The starting design is a nanobody directed at a NifU-like protein from Bacillota. Residues are numbered sequentially along each chain, not by an antibody scheme.

Target: MNEHDKHHAEKEVLDSLHGKYSETVIDHAKNPRNLGSLPKSDGFAQSMSAECGDTLSMWVSVQNDTITRATFWTDGCVPTLASGSITTVLAKGRSVQEAKSISKDEIMEALGGLPEVHEHCAEWAAETLNMAIEDYLELARIKRKNLT

Starting nanobody: DVQLVESGGGLVQPGGSLRLSCAASGRTDRGPFIGWFRQAPGKEREFVVAIFVNGSTYDAVSLEGRFTISRDNAKNTVYLQINSLRPEDTAVYYCASGAPSRVGGRPTPEDVDYWGQGTLVTVSS

Modelled complex:
């Protein structure tokens, strides 16, 4: 009947994932939070995984030393998508320094774990967030220097 | 923060070819895609082709592969090669950059963060 196309195939792929991943990973892969760019963001980073060649981008907005928004984009698969998604959720509302401390272990715990072969995705997400925050800090330093 | 300036538009005959350029300046690495949209008279802007940070390209299926994008990172410039031009390709062509809000999707106008001012392509007779 309506075996129609992409939606049916996507459902079959996602259903097969329940044997591999936690419910949280599957949820964040099916319904990623904060996916997309953030125009006029305060910090940005883009990195490529040495493991698979995929790309992860993150944007942050900062107000009063607090991450007010975080967004991401990736061309990676389920574990990268879930790691990027949960990392933006963890970052929102934290101070800049607290967000820099978001670790691989914290991301893994929030996801309910990842298979060992995919644990690098959590580390990569933490690193990419840190790079976006460092971009913000460098731009802020330049701005302060120009005011003197 | 990002400025996109198109050039290369003009009047062409059906079956001809044209190459458009988009010169980018500012923090041009802030989005996963840069590409082209077009707007024919009386119609909505529609996606044409984009190149992503990983080098992948995506085009609108309805354009039958006649539109090819390339990038020169040293010049911060992208190019649109248009082949086998048809009268229905008459439109203002816009360079655009941004990020899709869904995985695997082709860019839509809502995904665009920065637009160029556009360059007119007219395909006569």
């Amino acid at each position: 009947m309506n075996e129609h196309d992409k939606h049916h195939a996507e459902k079959e792929v996602l259903d097969s994932l329940h044997g591999k991943y936690s419910e949280t990973v599957i949820d964040h892969a099916k319904n990623p939070r904060n996916l997309g760019s953030l125009p006029k963001s305060d910090g940005f980073a883009q990195s490529m995984s040495a493991e698979c060649g995929d790309t992860l981008s993150m944007w942050v907005s900062v107000q009063n030393d607090t991450i007010t928004r975080a967004t991401f984009w990736t061309d990676g698969c389920v574990p990268t998508l879930a790691s990027g998604s949960i990392t933006t959720v963890l970052a929102k509302g934290r101070s800049v320094q607290e967000a820099k401390s978001i670790s691989k272990d914290e991301i893994m715990e929030a996801l309910g774990g990842l298979p060992e072969v995919h644990e690098h995705c959590a580390e990569w997400a933490a690193e990419t967030l840190n790079m976006a925050i460092e971009d913000y800090l460098e731009l802020a330093r330049i701005k302060r220097k120009n005011l003197t | 923060d990002v400025q996109l300036v198109e050039s290369g538009g003009g009047l062409v005959q059906p079956g001809g070819s044209l190459r458009l350029s988009c010169a980018a300046s500012g923090r041009t690495d802030r989005g996963p895609f840069i590409g082209w949209f077009r707007q024919a008279p009386g119609k909505e802007r529609e996606f044409v082709v984009a190149i992503f940070v990983n080098g992948s390209t995506y085009d609108a299926v309805s354009l039958e592969g006649r539109f090819t994008i390339s990038r020169d990172n040293a010049k911060n410039t992208v190019y649109l090669q248009i082949n086998s031009l048809r009268p229905e390709d008459t439109a203002v062509y816009y360079c655009a950059s941004g990020a899709p809000s869904r995985v695997g999707g082709r860019p839509t106008p809502e995904d665009v963060d920065y637009w160029g001012q556009g360059t007119l392509v007219t395909v006569s007779s």

All three binder loops meet the target. Binder Pro32 (CDR1), Phe52 (CDR2) and Pro100 (CDR3) gather around Trp73 on a target strand, CDR1 also reaches target Phe44, Trp59 and Asp135, and CDR3 lies along the target loop containing Ser37 and Pro39. Every structure and binding effect here is computed, not measured. Each mutant is built on and compared with the reference, the best design so far.

## Mutant 1

P100G and S101Y alter CDR3, where Pro100 rests on target Trp73 and Ser101 grazes target Leu35 and Gly36. With these replacements, predicted binding weakens sharply. The nanobody can no longer be placed reliably. Glycine may loosen the loop, or tyrosine may crowd it.

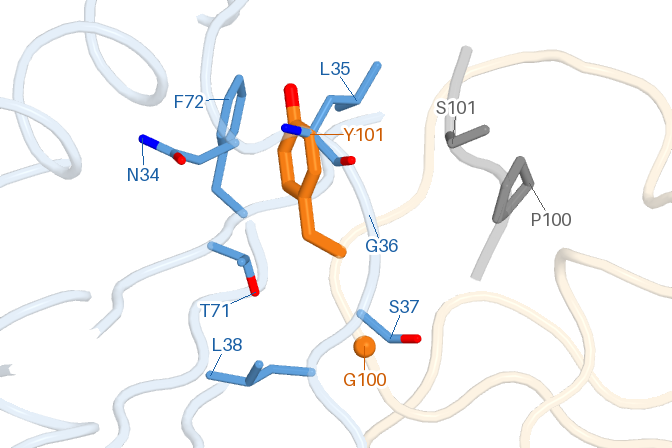
S101Y and P100G overlaid on the earlier pose near target Leu35, Gly36 and Ser37, with old side chains gray, new ones orange and target residues blue. The close-ups each come from a single predicted structure, whose polar contacts are dashed; the text follows the consensus of the predictions, so the two can differ.

## Mutant 2

A99Y changes a CDR3 alanine nestled against target Gly36, Ser37 and Trp59. The predicted consequence is greatly weakened binding. No dependable pose emerges, suggesting that a space suited to a methyl group cannot hold an aromatic ring.

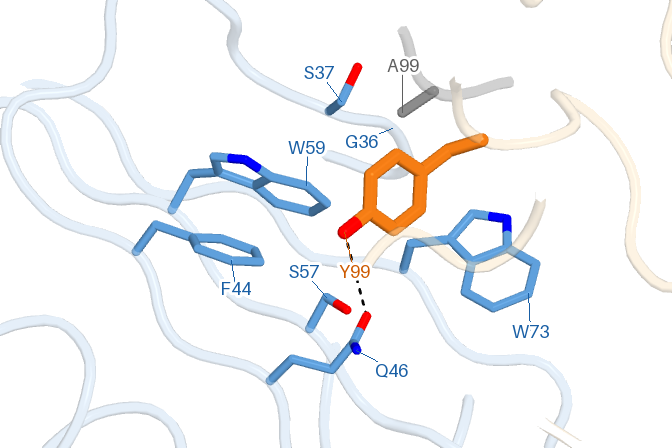
A99Y beside target Gly36, Ser37 and Trp59.

## Mutant 3

A single change, S101E, is made to the serine skimming target Leu35 and Gly36. The modelled outcome is a decline in binding. Glu101 only brushes Leu35, although binder Asp29 gains a hydrogen bond to target Ser41. A longer, charged side chain probably finds no partner here.

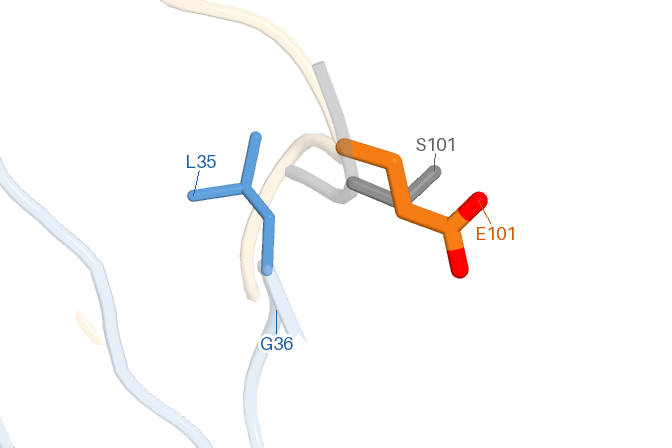
S101E near target Leu35 and Gly36.

## Mutant 4

P100G removes the proline against target Trp73, while R102D reverses the charge of a residue just touching target Leu35. This mutant will presumably bind far more weakly than the reference. Its placement is uncertain. Losing the proline is a plausible cause, but the new acid could contribute.

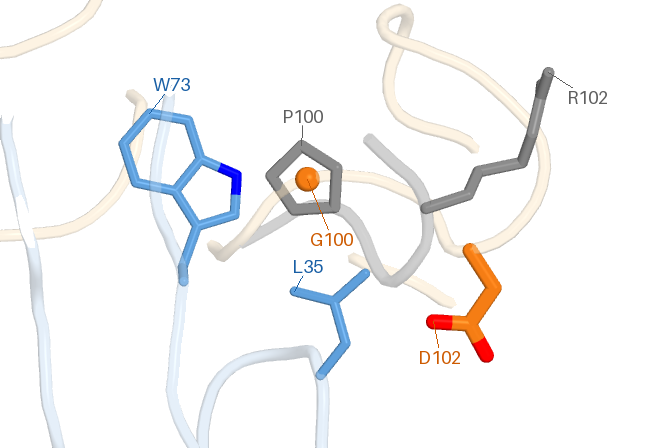
P100G and R102D overlaid on the earlier pose, with target Leu35 and Trp73.

## Mutant 5

G31Q adds a side chain in CDR1, where the glycine lightly touches target Trp59. With G31Q, predicted binding improves, and this mutant becomes the reference. Gln31 makes no lasting target contact, while binder Val53 shifts from target Gln46 to Trp73. The benefit may be indirect, since replacing glycine restricts the backbone next to binder Pro32.

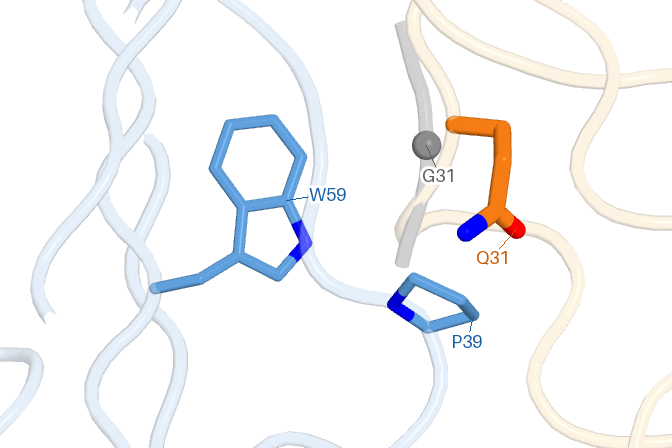
G31Q with target Pro39 and Trp59.

## Mutant 6

A99Q and S101H enlarge two CDR3 residues: Ala99 sits against target Gly36 and Ser37, and Ser101 grazes target Leu35 and Gly36. The computed consequence is much weaker binding. The pose becomes unreliable. Crowding at position 99 would fit the tyrosine result, though histidine may share the blame.

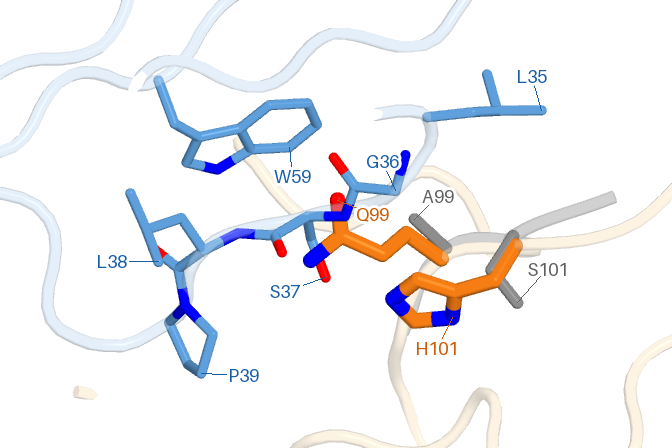
A99Q and S101H overlaid on the earlier pose, along target Leu35 to Pro39 and Trp59.

## Mutant 7

Two binder prolines are changed, by P32V and P100R. Both lie against target Trp73, and Pro32 also meets target Trp59. The predicted outcome is a steep decline, with no clear docking position. Proline rings stack well on tryptophan and stiffen loops, so either replacement could cost both packing and shape.

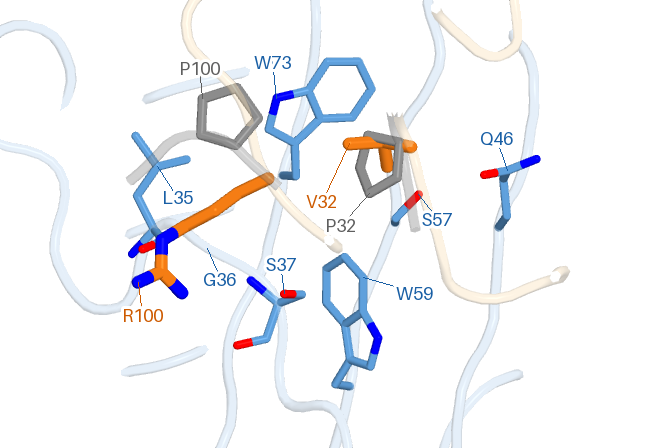
P32V and P100R overlaid on the earlier pose, near target Trp59 and Trp73.

## Mutant 8

F52V shrinks the CDR2 residue leaning on target Trp73, and S101I enlarges the serine near target Leu35 and Gly36. This mutant is expected to bind much more weakly than the reference. Val52 loses steady contact, and Ile101 still only skims the loop. New packing of binder Ala99 on Trp73 and binder Val103 on target Leu81 does not compensate. The missing aromatic ring is the likelier cause, though it is not tested alone.

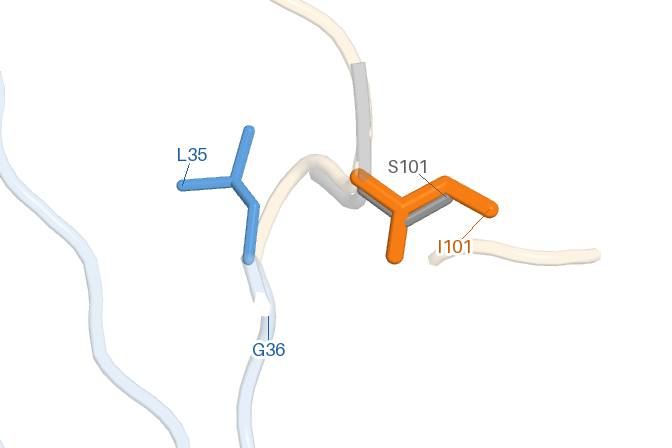
S101I beside target Leu35 and Gly36.

## Mutant 9

R30K and S101T are conservative replacements. In the reference, Arg30 lies on target Phe44 and hydrogen-bonds through its backbone to target Trp59, while Ser101 grazes target Leu35 and Gly36. With this pair, modelled binding improves, and both are carried forward.

Lys30 keeps the arginine's contacts and adds a hydrogen bond to target Ser41, which Arg30 made in the starting design. Thr101 touches as lightly as serine did. Lysine's compact tip may fit this spot better, but the two effects cannot be separated.

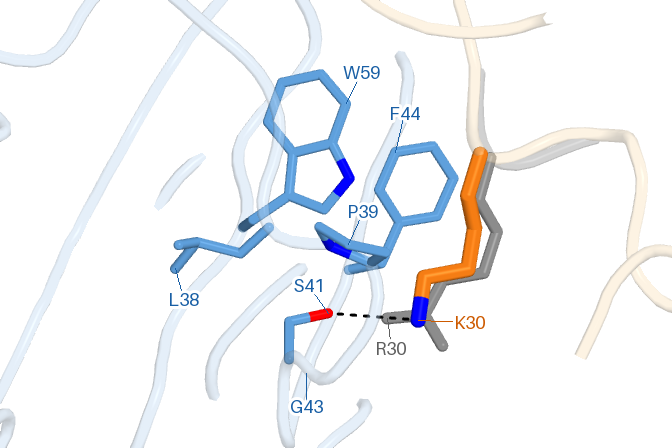
R30K among target Pro39, Ser41, Phe44 and Trp59.

## Mutant 10

R27Y replaces a CDR1 arginine that initially formed a salt bridge with target Asp135 but now just brushes target Phe44. The predicted consequence is severely weakened binding, without a trustworthy pose. So light a contact does not explain this, although longer-range attraction to the target's acidic residues might matter.

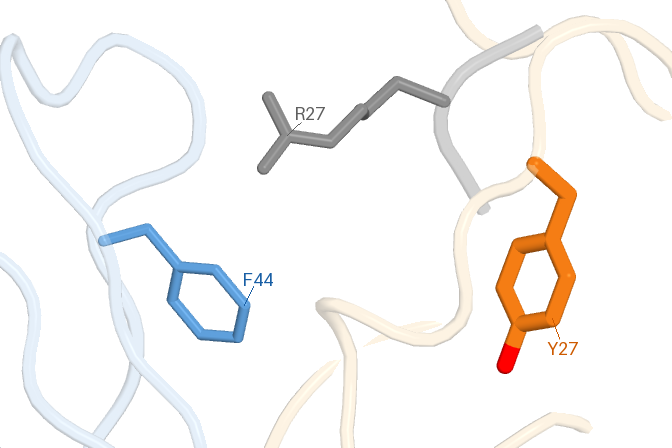
R27Y overlaid on the earlier pose, near target Phe44.

## Mutant 11

The next change, T28I, affects a CDR1 threonine with no persistent target contact. The computed outcome is a large decline in binding. Ile28 makes no lasting contact either, so contacts offer no explanation. Threonine's hydroxyl may help shape the loop.

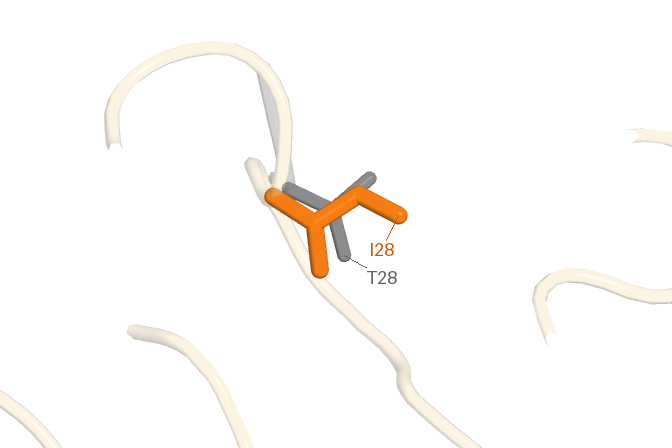
T28I, with no target residue close enough to be drawn.

## Mutant 12

R27K shortens the basic residue grazing target Phe44, and V103T adds polarity to a CDR3 valine that now rests on target Pro32 and Leu81. This mutant will presumably bind far less well than the reference. Its pose is unresolved. A hydroxyl may suit that nonpolar patch poorly, or position 27 may need arginine specifically.

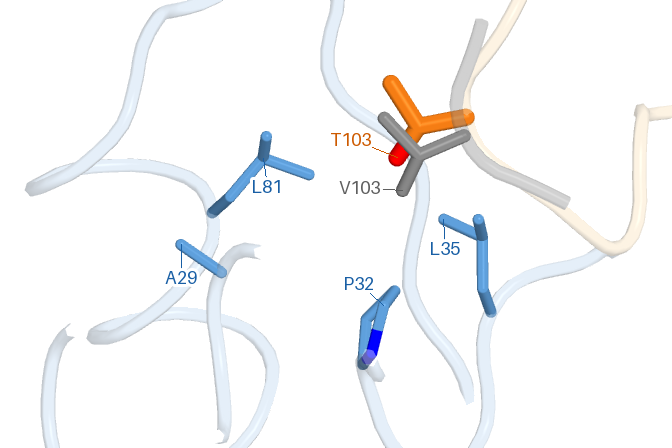
V103T overlaid on the earlier pose, near target Pro32, Leu35 and Leu81.

## Mutant 13

P100V replaces the proline on target Trp73, and D113I replaces a CDR3 aspartate that hydrogen-bonds to target Ser37 and lies against target Pro39. With both, predicted binding falls steeply. No reliable arrangement is found. Valine lacks proline's ring and isoleucine's side chain cannot hydrogen-bond, so either could be responsible.

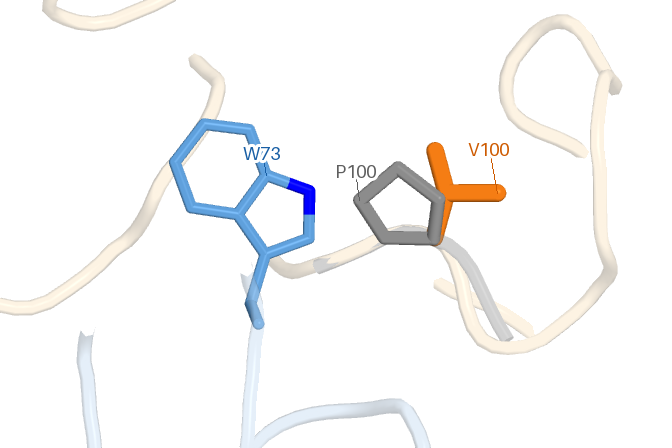
P100V overlaid on the earlier pose, beside target Trp73.

## Mutant 14

D113N, on its own, neutralizes that aspartate beside target Ser37 and Pro39. The modelled consequence is greatly weakened binding. Yet Asn113 keeps both the hydrogen bond and the packing, and binder Val53 regains target Gln46. The negative charge itself may matter, perhaps by strengthening the bond or organizing CDR3.

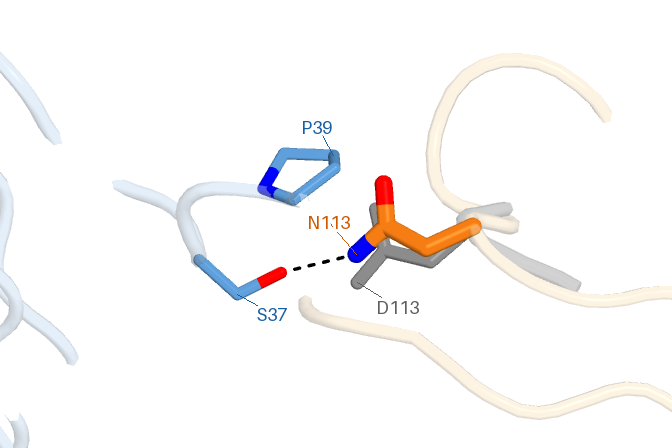
D113N with target Ser37 and Pro39.

## Mutant 15

Two changes are made: N54S, at a CDR2 residue hydrogen-bonded to target Asp75, and R106P, at a CDR3 residue without steady target contact. The predicted outcome is an improvement, giving a new reference.

Ser54 merely brushes Asp75, and Pro106 makes no stable contact, while binder Lys30 gains a hydrogen bond to the backbone of target Pro39. The Asp75 bond appears dispensable. Proline may stiffen CDR3, but neither replacement can be credited alone.

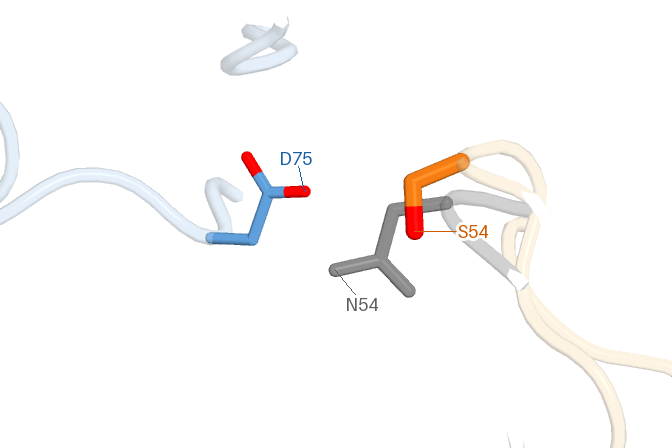
N54S next to target Asp75.

## Mutant 16

K30H replaces the lysine that engages target Pro39, Ser41, Phe44 and Trp59, and P100G removes the ring against target Trp73. This mutant is expected to bind far more weakly than the reference. It has no convincing pose. Histidine probably lacks the reach of lysine or arginine, though the lost proline could suffice.

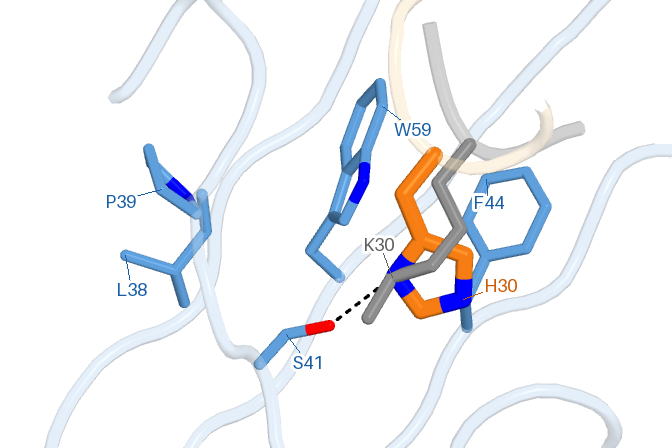
K30H among target Pro39, Ser41, Phe44 and Trp59.

## Mutant 17

R27Y changes the arginine now lightly touching target Phe44, Asp135 and Leu139, while P100S changes the proline on target Trp73. With these replacements, computed binding weakens greatly, and placement is again uncertain. R27Y was already damaging alone, so this says little about serine.

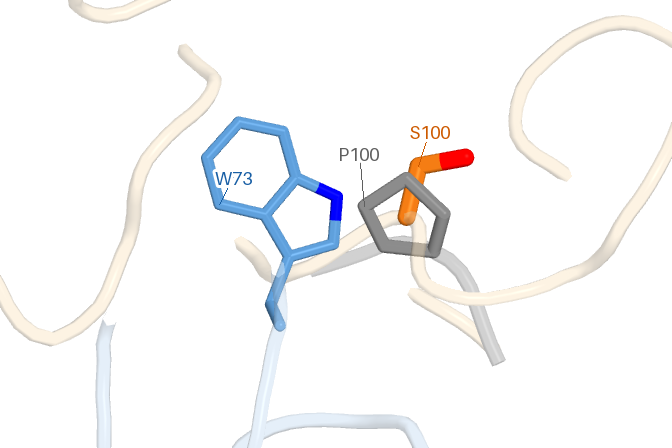
P100S overlaid on the earlier pose, beside target Trp73.

## What the predictions favor

The best design is mutant 15, carrying R30K, G31Q, N54S, S101T and R106P. Its interface is confidently modelled, and its predicted binding is far better than the starting design's.

Final nanobody: DVQLVESGGGLVQPGGSLRLSCAASGRTDKQPFIGWFRQAPGKEREFVVAIFVSGSTYDAVSLEGRFTISRDNAKNTVYLQINSLRPEDTAVYYCASGAPTRVGGPPTPEDVDYWGQGTLVTVSS

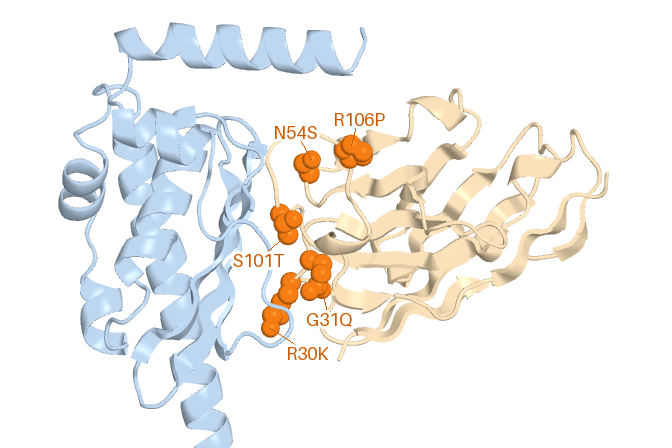
The final complex, with the target pale blue, the binder pale orange and side chains that differ from the start as orange spheres.

The predictions favor nonpolar and ring-shaped side chains around target Trp73, supplied by binder Pro32, Phe52, Val53 and Pro100, with Pro32 also covering target Trp59. Every mutant lacking Pro100 fares much worse, although each carries a second replacement.

Along the target loop from Gly36 to Ser41, they favor a small Ala99, a negatively charged Asp113 for target Ser37, and a long, basic Lys30 that bonds to target Pro39 and Ser41 while lying on target Phe44. Binder Tyr114 adds packing on Pro39, and nonpolar Val103 meets target Pro32. Small hydroxyl-bearing residues are accommodated at binder positions 54 and 101, and the favored Gln31 and Pro106 need no steady target contact.

The changes to avoid are bulk at binder position 99, glutamate at 101, loss of charge at 113, and hydrophobic or aromatic substitutes for Arg27 and Thr28, which seem to matter more than their sparse contacts suggest.